# Antibody Fv variants against an AbrB family transcriptional regulator

Target, an AbrB family transcriptional regulator from Burkholderiales (possibly a single domain of it): MNSALKLEHRHAGRRIVIPPGGVQGLRPGDLGVCAIGGGAEGWAVVHVGPRGDVADLGGDLYFGTHEEALSFAKELIDLWQAQQPGPSPE

Starting Fv, numbered sequentially along each chain: VH: QVQLVQSGAEVKKPGASVKVSCKASGYSFPPLFMNWVRQAPRQGLEWMGMILPTINITRYAQKFKDRVTMTRDTSTSTVYMELSSLRSEDTAVYYCARDEIVEMIVIPGAYWGQGTLVTVSS VL: DIVMTQTPLSLSVTPGQPASISCRSSESAVRRYGNNQLYWYLHKPGQPPQLLIYLASNRASGVPDRFSGSGSGTDFTLKISRVEAEDVGVYYCMQVRENPFTFGGGTKVEIK

Structure prediction before any mutation:
């Protein structure tokens, strides 16, 4: 792995990881930006649920670069947070 | 509440094109797909394609690839589906359907427009 | 294309009785990461389709708990524990594993 490539990002308190070993390197609560075919077939955006289950977030969309996938992941985090109740419940 | 309001019914001749609009409530697109699904008379549902309006990425079913175009207008929170070279078998109700995110899971087709009848007269 | 086969094509059910709908895919609906990309929709007369079940077994918001989904891989089931009059319509499964996304042929549920 290129040492100049930043593999862990934080956005609004969530981890977004580019895991060199695939989804195995992700923890519950992470979003992952995962290479498909070593990156030649694109990049998937995934989420690891509280029980460790992995879900695709982009449907059949694989991004052309990991930067595009990372940007999409951040936008999803922002969308989900905007849907959460404020400091007062409900 | 998410609401999707589609343009009104259309009658077209074979060989023409139709452009159906789908306006989302609110003033900006979320980073979620808008799908287009149709239903011909006495037939099931058929997915045509989808658009991710925030970055203008489209995916089309191969069956429609050469005849369908999906676009968006971010200033009006509206997506469009245009189907060209219409045939009688394109007579159908056309729906837009937007994805939703729940617990960081993207769910396809969570909200649907009211449908737009397109009739291609023989 | 992944072909989705629903059985039965129609059901006529006495109110309060259970119903069961089968959906079989020609290829696994599991994506690279183990998700069952299988969804159930109900198309009531005069309304647009509505989402019932996502990822094979999760009820969508507002869906009564008499609806349940199960299955994995290629074999999926929607169950309605007690059919009510408002459940009339055509039920569709849909796979979102690969383009084109495809629906089953539908199962019409009627009240006897």
């Amino acid at each position: 792995m290129n040492s100049a490539l930043k593999l862990e990002h934080r956005h609004a308190g969530r981890r977004i990881v580019i895991p060199p070993g695939g989804v195995q390197g992700l923890r519950p609560g992470d979003l992952g930006v995962c290479a498909i075919g070593g990156g030649a077939e694109g990049w998937a955006v995934v989420h690891v649920g509280p029980r460790g289950d992995v879900a695709d977030l982009g449907g059949d969309l694989y991004f052309g670069t990991h930067e595009e996938a990372l940007s999409f992941a951040k936008e999803l985090i922002d969308l989900w947070q905007a849907q959460q109740p404020g400091p007062s419940p409900e | 509440q998410v609401q999707l309001v589609q343009s009104g019914a259309e009658v077209k001749k074979p060989g023409a094109s139709v452009k159906v609009s789908c306006k989302a409530s609110g003033y900006s697109f979320p980073p979620l797909f808008m799908n287009w699904v149709r239903q011909a008379p006495r037939q099931g549902l058929e997915w045509m394609g989808m658009i991710l309006p925030t970055i203008n990425i489209t995916r089309y079913a191969q069956k429609f690839k050469d005849r369908v175009t999906m676009t968006r207008d971010t200033s009006t929170s509206t997506v469009y589906m245009e189907l060209s070279s219409l045939r009688s078998e394109d007579t159908a109700v056309y729906y837009c359907a937007r994805d939703e995110i729940v617990e960081m899971i993207v769910i396809p087709g969570a909200y649907w427009g009211q449908g737009t009848l397109v009739t291609v007269s023989s | 294309d992944i072909v989705m086969t629903q059985t039965p094509l129609s059901l006529s059910v006495t109110p309060g009785q259970p119903a069961s709908i089968s959906c079989r895919s020609s290829e696994s609906a599991v994506r690279r990461y183990g998700n069952n990309q299988l969804y159930w929709y109900l198309h009531k007369p005069g309304q647009p389709p509505q989402l019932l079940i996502y990822l094979a077994s999760n009820r969508a918001s507002g869906v009564p708990d008499r609806f349940s989904g199960s299955g994995s891989g290629t074999d999926f089931t929607l169950k309605i524990s007690r059919v009510e009059a408002e459940d009339v319509g055509v039920y569709y499964c849909m796979q979102v594993r690969e383009n084109p996304f495809t629906f089953g042929g539908g199962t019409k549920v009627e009240i006897k």

All structures and binding outcomes described here were predicted by computation, not measured.

## 1. Light-chain R32D

Changing light-chain Arg32 in CDR-L1 to aspartate decreased predicted affinity relative to the starting design. The arginine had rested against Ile36 on a target strand. Aspartate is much shorter and oppositely charged, so it may have been a poor partner for that nonpolar side chain. Its position could not be modelled reliably, however, which left the explanation uncertain. Arg32 was kept.

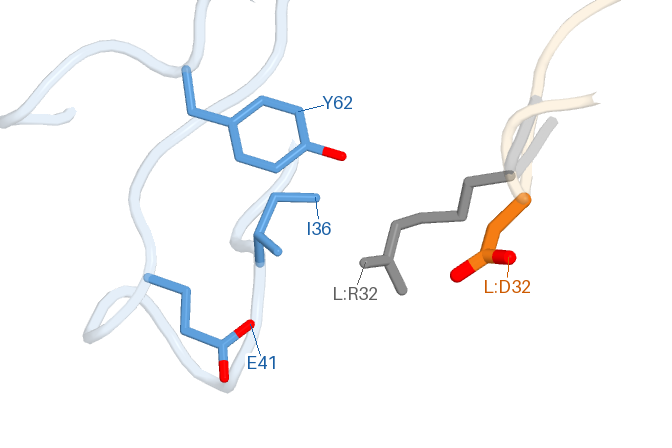
Light-chain R32D, with the old side chain in gray, the new one in orange, and target Ile36, Glu41 and Tyr62 in blue. Only one of the repeated predictions is pictured each time, with dashes for its possible hydrogen bonds; the text goes by what most predictions agree on, which may be fewer bonds.

## 2. Heavy-chain I101L

The heavy-chain I101L variant, altered in CDR-H3, outperformed the starting design in silico. Isoleucine had packed against Leu76, Leu79 and Trp80, a hydrophobic patch on a target helix. Leucine kept those contacts and added a hydrogen bond from its backbone to target Gln83, while nearby heavy-chain Met104 gained contact with target Ile77.

The two side chains differ only in where they branch, and moving the branch away from the backbone may have let the loop settle more closely against the helix. This variant became the best design so far.

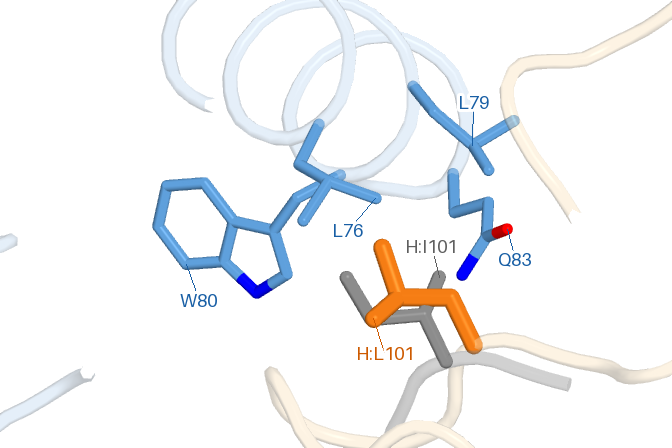
Heavy-chain I101L with target Leu76, Leu79, Trp80 and Gln83.

## 3. Heavy-chain L101Q

Predicted affinity decreased when heavy-chain Leu101 was changed to glutamine. The new residue still met target Leu79 and Trp80, but it lost the contact with Leu76 and the backbone hydrogen bond to Gln83. Heavy-chain Met104 also parted from target Ile77. A polar amide probably suited this nonpolar helix face less well than a hydrocarbon branch did, and Leu101 stayed.

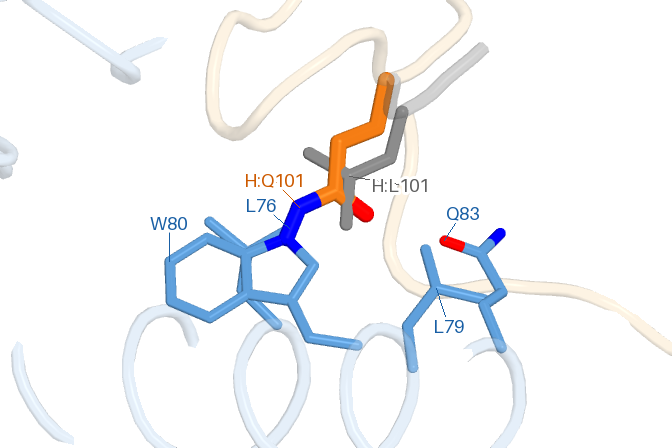
Heavy-chain L101Q with target Leu76, Leu79, Trp80 and Gln83.

## 4. Heavy-chain I55F

The heavy-chain I55F change in CDR-H2 increased predicted affinity over the best design so far. Isoleucine had touched Phe63 in a target loop, whereas phenylalanine lay against Ser71, Phe72 and Glu75 on the target helix. Elsewhere, light-chain Asn35 gained a hydrogen bond to the backbone of target Val54.

The broad ring likely covered helical surface that isoleucine could not reach and gave target Phe72 an aromatic neighbour. Heavy-chain Phe55 was carried forward alongside Leu101.

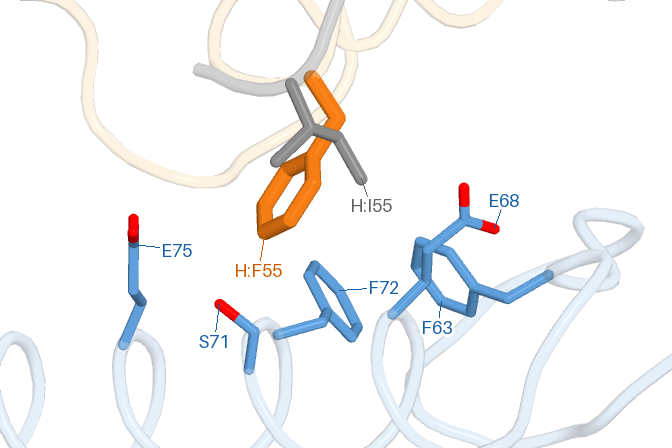
Heavy-chain I55F with target Phe63, Glu68, Ser71, Phe72 and Glu75.

## 5. Heavy-chain F33Y

With heavy-chain Phe33 in CDR-H1 changed to tyrosine, predicted affinity was about the same. Phenylalanine had contacted Gly58 and Leu61 in a target loop. Tyrosine retained only Leu61, and heavy-chain Met104 picked up a contact with target Leu31. The added hydroxyl made no hydrogen bond to the target and seemed to offer little, so the best design so far kept Phe33.

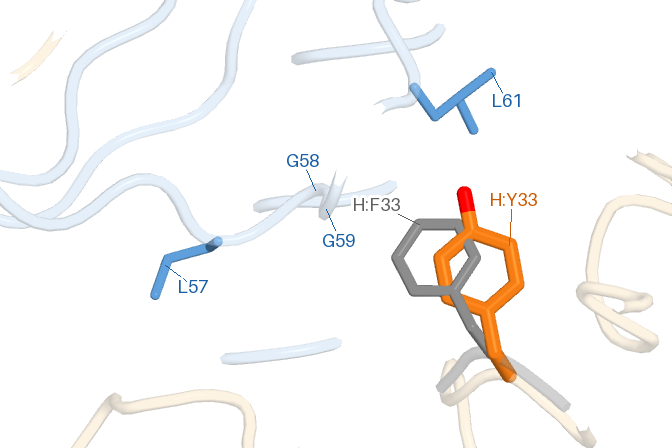
Heavy-chain F33Y with target Leu57, Gly58, Gly59 and Leu61.

## 6. Heavy-chain E103L

The heavy-chain E103L variant roughly matched the best design so far in silico. Both glutamate and leucine only grazed target Trp80 from this CDR-H3 position, and heavy-chain Met104 lost its contact with target Ile77. The site was probably too peripheral for a hydrophobic side chain to bury much of the tryptophan. The change was not adopted.

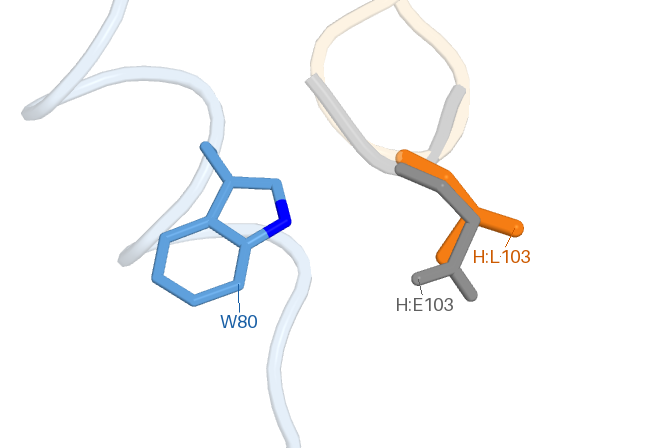
Heavy-chain E103L with target Trp80.

## 7. Heavy-chain M104L

Replacing heavy-chain Met104 in CDR-H3 with leucine decreased predicted affinity. Methionine had reached target Arg14, His47, Leu57, Ile77 and Trp80, and its backbone had formed a hydrogen bond to His47. Leucine gave up Leu57, Ile77 and that bond. Farther away, heavy-chain Pro31 lost target Leu76 and Leu79, and heavy-chain Ile57 lost target Leu61.

Both side chains are hydrophobic, so shape was the likelier cause. Long, flexible methionine can thread between residues where the shorter, forked leucine may not fit. Met104 was retained.

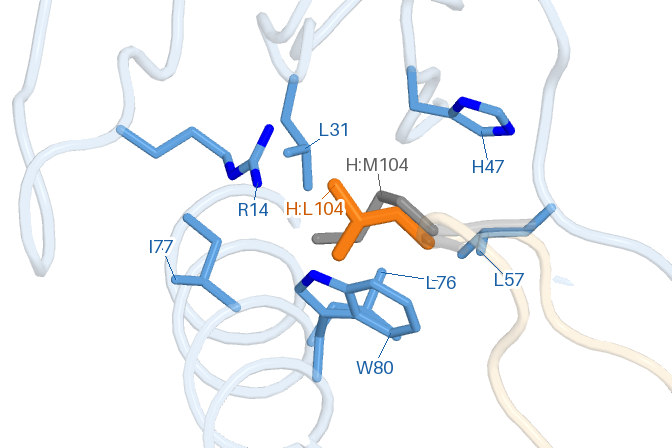
Heavy-chain M104L with target Arg14, Leu31, His47, Leu57, Leu76, Ile77 and Trp80.

## 8. Heavy-chain F33P

The heavy-chain F33P change left predicted affinity essentially unchanged. Where the ring had lain against target Gly58 and Leu61, proline only brushed Leu61. Heavy-chain Pro31, Ile57 and Met104 lost contact with target Leu76, Leu61 and Ile77, respectively. In return, heavy-chain Met50 reached target Leu61 and heavy-chain Met104 reached target Leu31.

These gains may have offset the losses. Together with the tyrosine result, this suggested that the interface depended little on the exact side chain here. Phe33 remained in place.

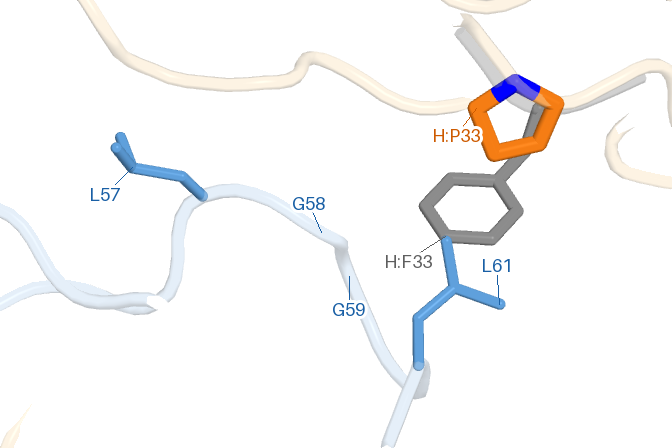
Heavy-chain F33P with target Leu57, Gly58, Gly59 and Leu61.

## 9. Light-chain F101R

The light-chain F101R variant, altered in CDR-L3, underperformed the best design so far in silico. Phenylalanine had packed against Asp60 in the target loop, and arginine replaced that packing with a salt bridge to the same residue. Charged groups must shed water to pair, and a flexible arginine loses freedom when held in place. The bridge may not have repaid those costs and the loss of the ring, and the change was dropped.

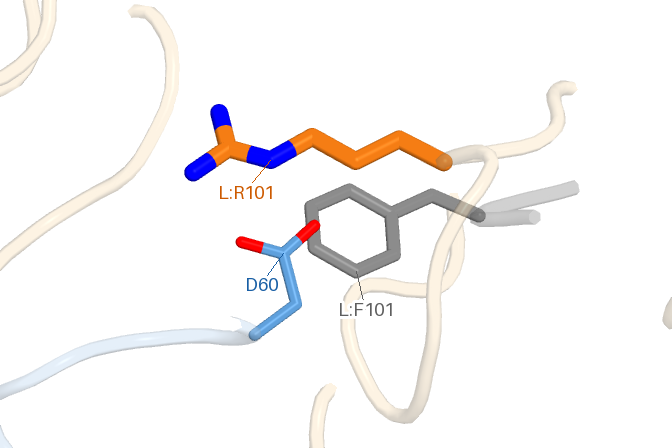
Light-chain F101R with target Asp60.

## 10. Light-chain N99T

Predicted affinity increased when light-chain Asn99 in CDR-L3 became threonine. Asparagine had hydrogen-bonded to target Asp60 through its backbone alone. Threonine kept that bond, added one from its side chain and packed against the aspartate. Its short side chain apparently held the hydroxyl at a suitable distance.

The gain came even though light-chain Arg31 lost a salt bridge to target Asp56 and light-chain Asn35 lost its hydrogen bond to the backbone of target Val54. Thr99 joined the best design so far.

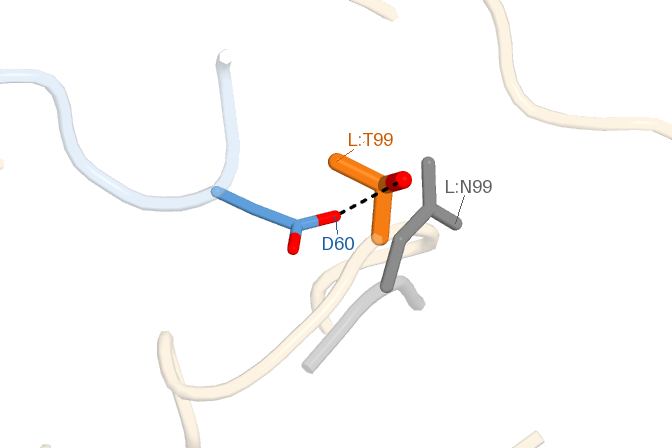
Light-chain N99T with target Asp60.

## 11. Heavy-chain T54S

Changing heavy-chain Thr54 in CDR-H2 to serine made no appreciable difference to predicted affinity. Each residue had only glancing contact with target Glu75. The methyl group that distinguishes them therefore seemed to contribute little to the interface, and Thr54 was kept.

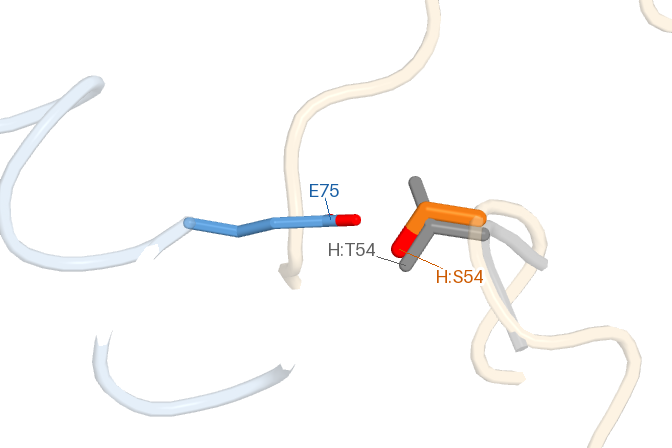
Heavy-chain T54S with target Glu75.

## 12. Light-chain Y33F

The light-chain Y33F change in CDR-L1 decreased predicted affinity. Tyrosine had sat against target Val23, Val46 and Val54. Phenylalanine kept Val23 and Val46, left Val54, and met target Ile36, Ala44 and Asp56. Meanwhile, heavy-chain Leu52 and Ile57 both lost contact with target Phe63.

The local contacts alone did not explain the decrease. Removing the hydroxyl may have let the ring shift, at the expense of packing on the heavy-chain side. Tyr33 stayed.

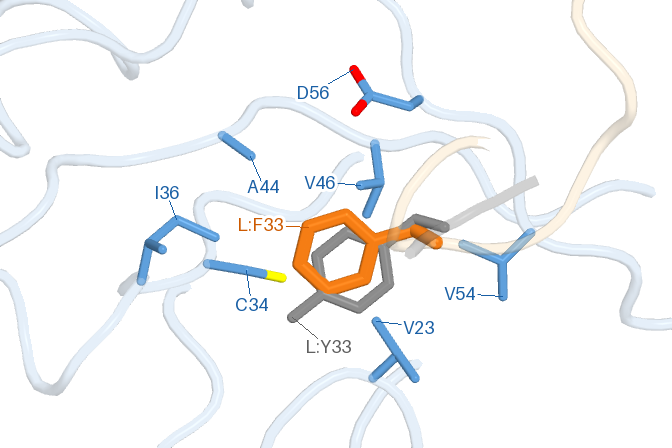
Light-chain Y33F with target Val23, Ile36, Ala44, Val46, Val54 and Asp56.

## 13. Heavy-chain L52F

With heavy-chain Leu52 in CDR-H2 changed to phenylalanine, the variant underperformed the best design so far by a wide margin in silico. Leucine had nestled against target Phe63 and Phe72, but the new ring contacted target Leu61 instead. Heavy-chain Pro30 lost target Leu79, and heavy-chain Pro31 lost target Phe72 and Glu75.

Heavy-chain Met104 gained target Leu31, and light-chain Arg31 recovered its salt bridge to target Asp56, but these did not compensate. The ring was probably too bulky for leucine's place and disturbed the fit of CDR-H1 against the helix. The change was discarded.

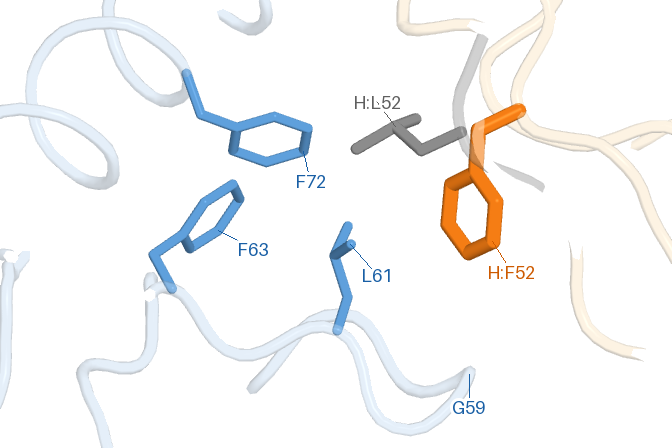
Heavy-chain L52F with target Gly59, Leu61, Phe63 and Phe72.

## 14. Heavy-chain F55Y

A large decrease in predicted affinity followed the heavy-chain F55Y change. In the best design so far, phenylalanine lay along target Glu68, Ser71, Phe72 and Glu75. Tyrosine packed only against Phe72, and formed hydrogen bonds to the backbone of Ser71 and Phe72 and to the side chains of Ser71 and Glu75. Heavy-chain Pro31 lost target Leu79, and heavy-chain Met104 exchanged target Ile77 for Leu31.

Accommodating the hydroxyl may have pulled the ring out of its close fit. As with the earlier isoleucine comparison, broad packing along the helix appeared to matter most here. Phe55 was retained.

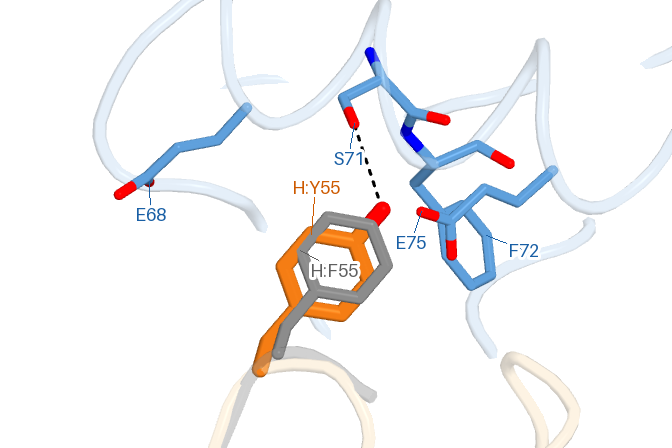
Heavy-chain F55Y with target Glu68, Ser71, Phe72 and Glu75.

## 15. Light-chain R31D

The light-chain R31D variant, altered in CDR-L1, outperformed the best design so far in silico. Arginine had leaned on target Asp56 and Gly59, by then without a salt bridge, while aspartate only skimmed Asp56. Light-chain Tyr33 gained contact with target Asp56, light-chain Asn35 regained its hydrogen bond to the backbone of target Val54, and heavy-chain Met104 reached target Leu31.

Charge pairing did not explain a gain from placing one aspartate near another. Removing the long arginine may instead have made room for the rest of CDR-L1 to settle. Asp31 was carried forward.

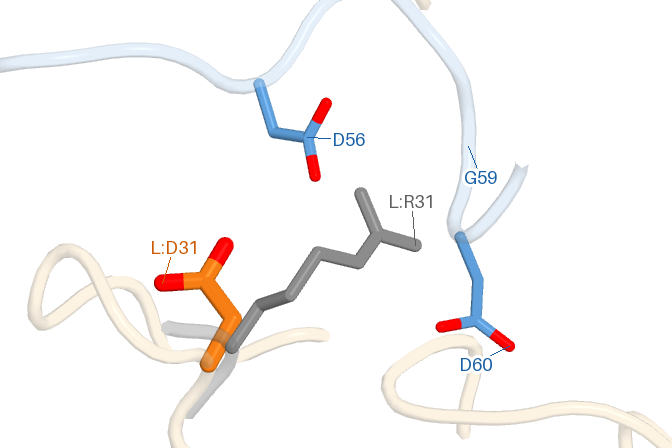
Light-chain R31D with target Asp56, Gly59 and Asp60.

## 16. Heavy-chain G109F

Predicted affinity held about level when heavy-chain Gly109 in CDR-H3 was changed to phenylalanine. Neither residue made persistent contact with the target, so the added ring presumably had no target surface to cover. Gly109 was kept.

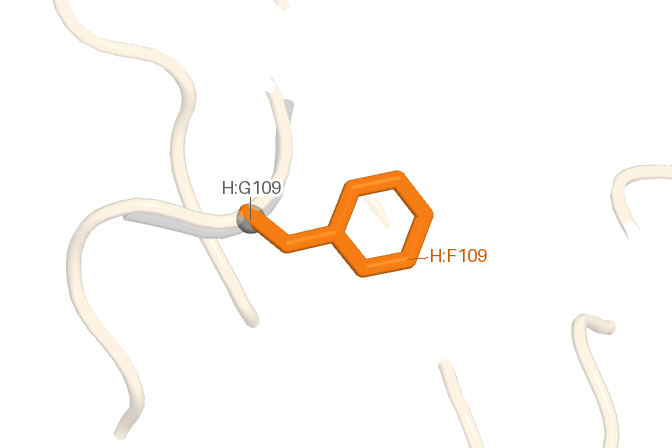
Heavy-chain G109F, with no target residue near enough to be drawn.

## The best design and what the predictions favored

The best design overall combined heavy-chain I101L and I55F with light-chain N99T and R31D. It far outperformed the starting design in silico, and its interface was predicted with confidence.

Final Fv: VH: QVQLVQSGAEVKKPGASVKVSCKASGYSFPPLFMNWVRQAPRQGLEWMGMILPTFNITRYAQKFKDRVTMTRDTSTSTVYMELSSLRSEDTAVYYCARDELVEMIVIPGAYWGQGTLVTVSS VL: DIVMTQTPLSLSVTPGQPASISCRSSESAVDRYGNNQLYWYLHKPGQPPQLLIYLASNRASGVPDRFSGSGSGTDFTLKISRVEAEDVGVYYCMQVRETPFTFGGGTKVEIK

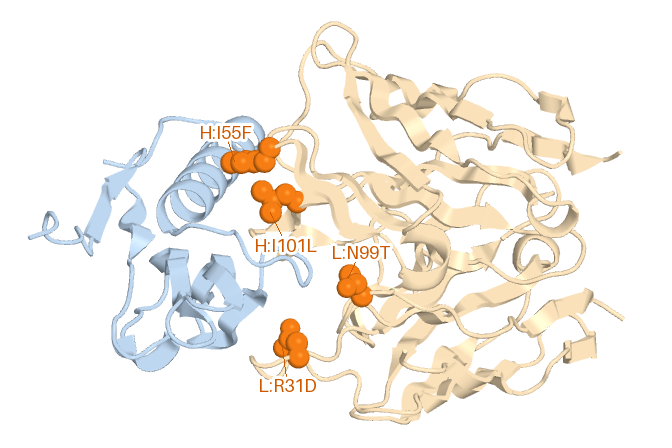
The final complex, with the target in pale blue, the binder in pale orange, and the side chains that differ from the start as orange spheres.

The predictions favored closely fitted nonpolar side chains along the target's helical face. Heavy-chain Leu101 suited the patch of target Leu76, Leu79 and Trp80, while flexible heavy-chain Met104 reached between target His47, Ile77 and Trp80. Around target Phe72, the preferred heavy-chain residues were phenylalanine at 55 and the smaller leucine at 52. Heavy-chain Pro30, Pro31 and Leu32 also lined the helix, although they were never varied.

On the light-chain side, the predictions favored Tyr33 against the target's cluster of valines, and Thr99 and Phe101 near target Asp60. They also preferred aspartate to arginine at light-chain position 31, but the reverse at 32.

The changes most strongly disfavored were extra bulk at heavy-chain position 52 and a ring hydroxyl at 55, followed by the likes of a polar amide at heavy-chain 101 or a branched leucine at 104. New hydrogen bonds or salt bridges did not raise predicted affinity where the changed side chain gave up packing to make them. Heavy-chain positions 33, 54, 103 and 109 tolerated the changes tried but offered no predicted gain.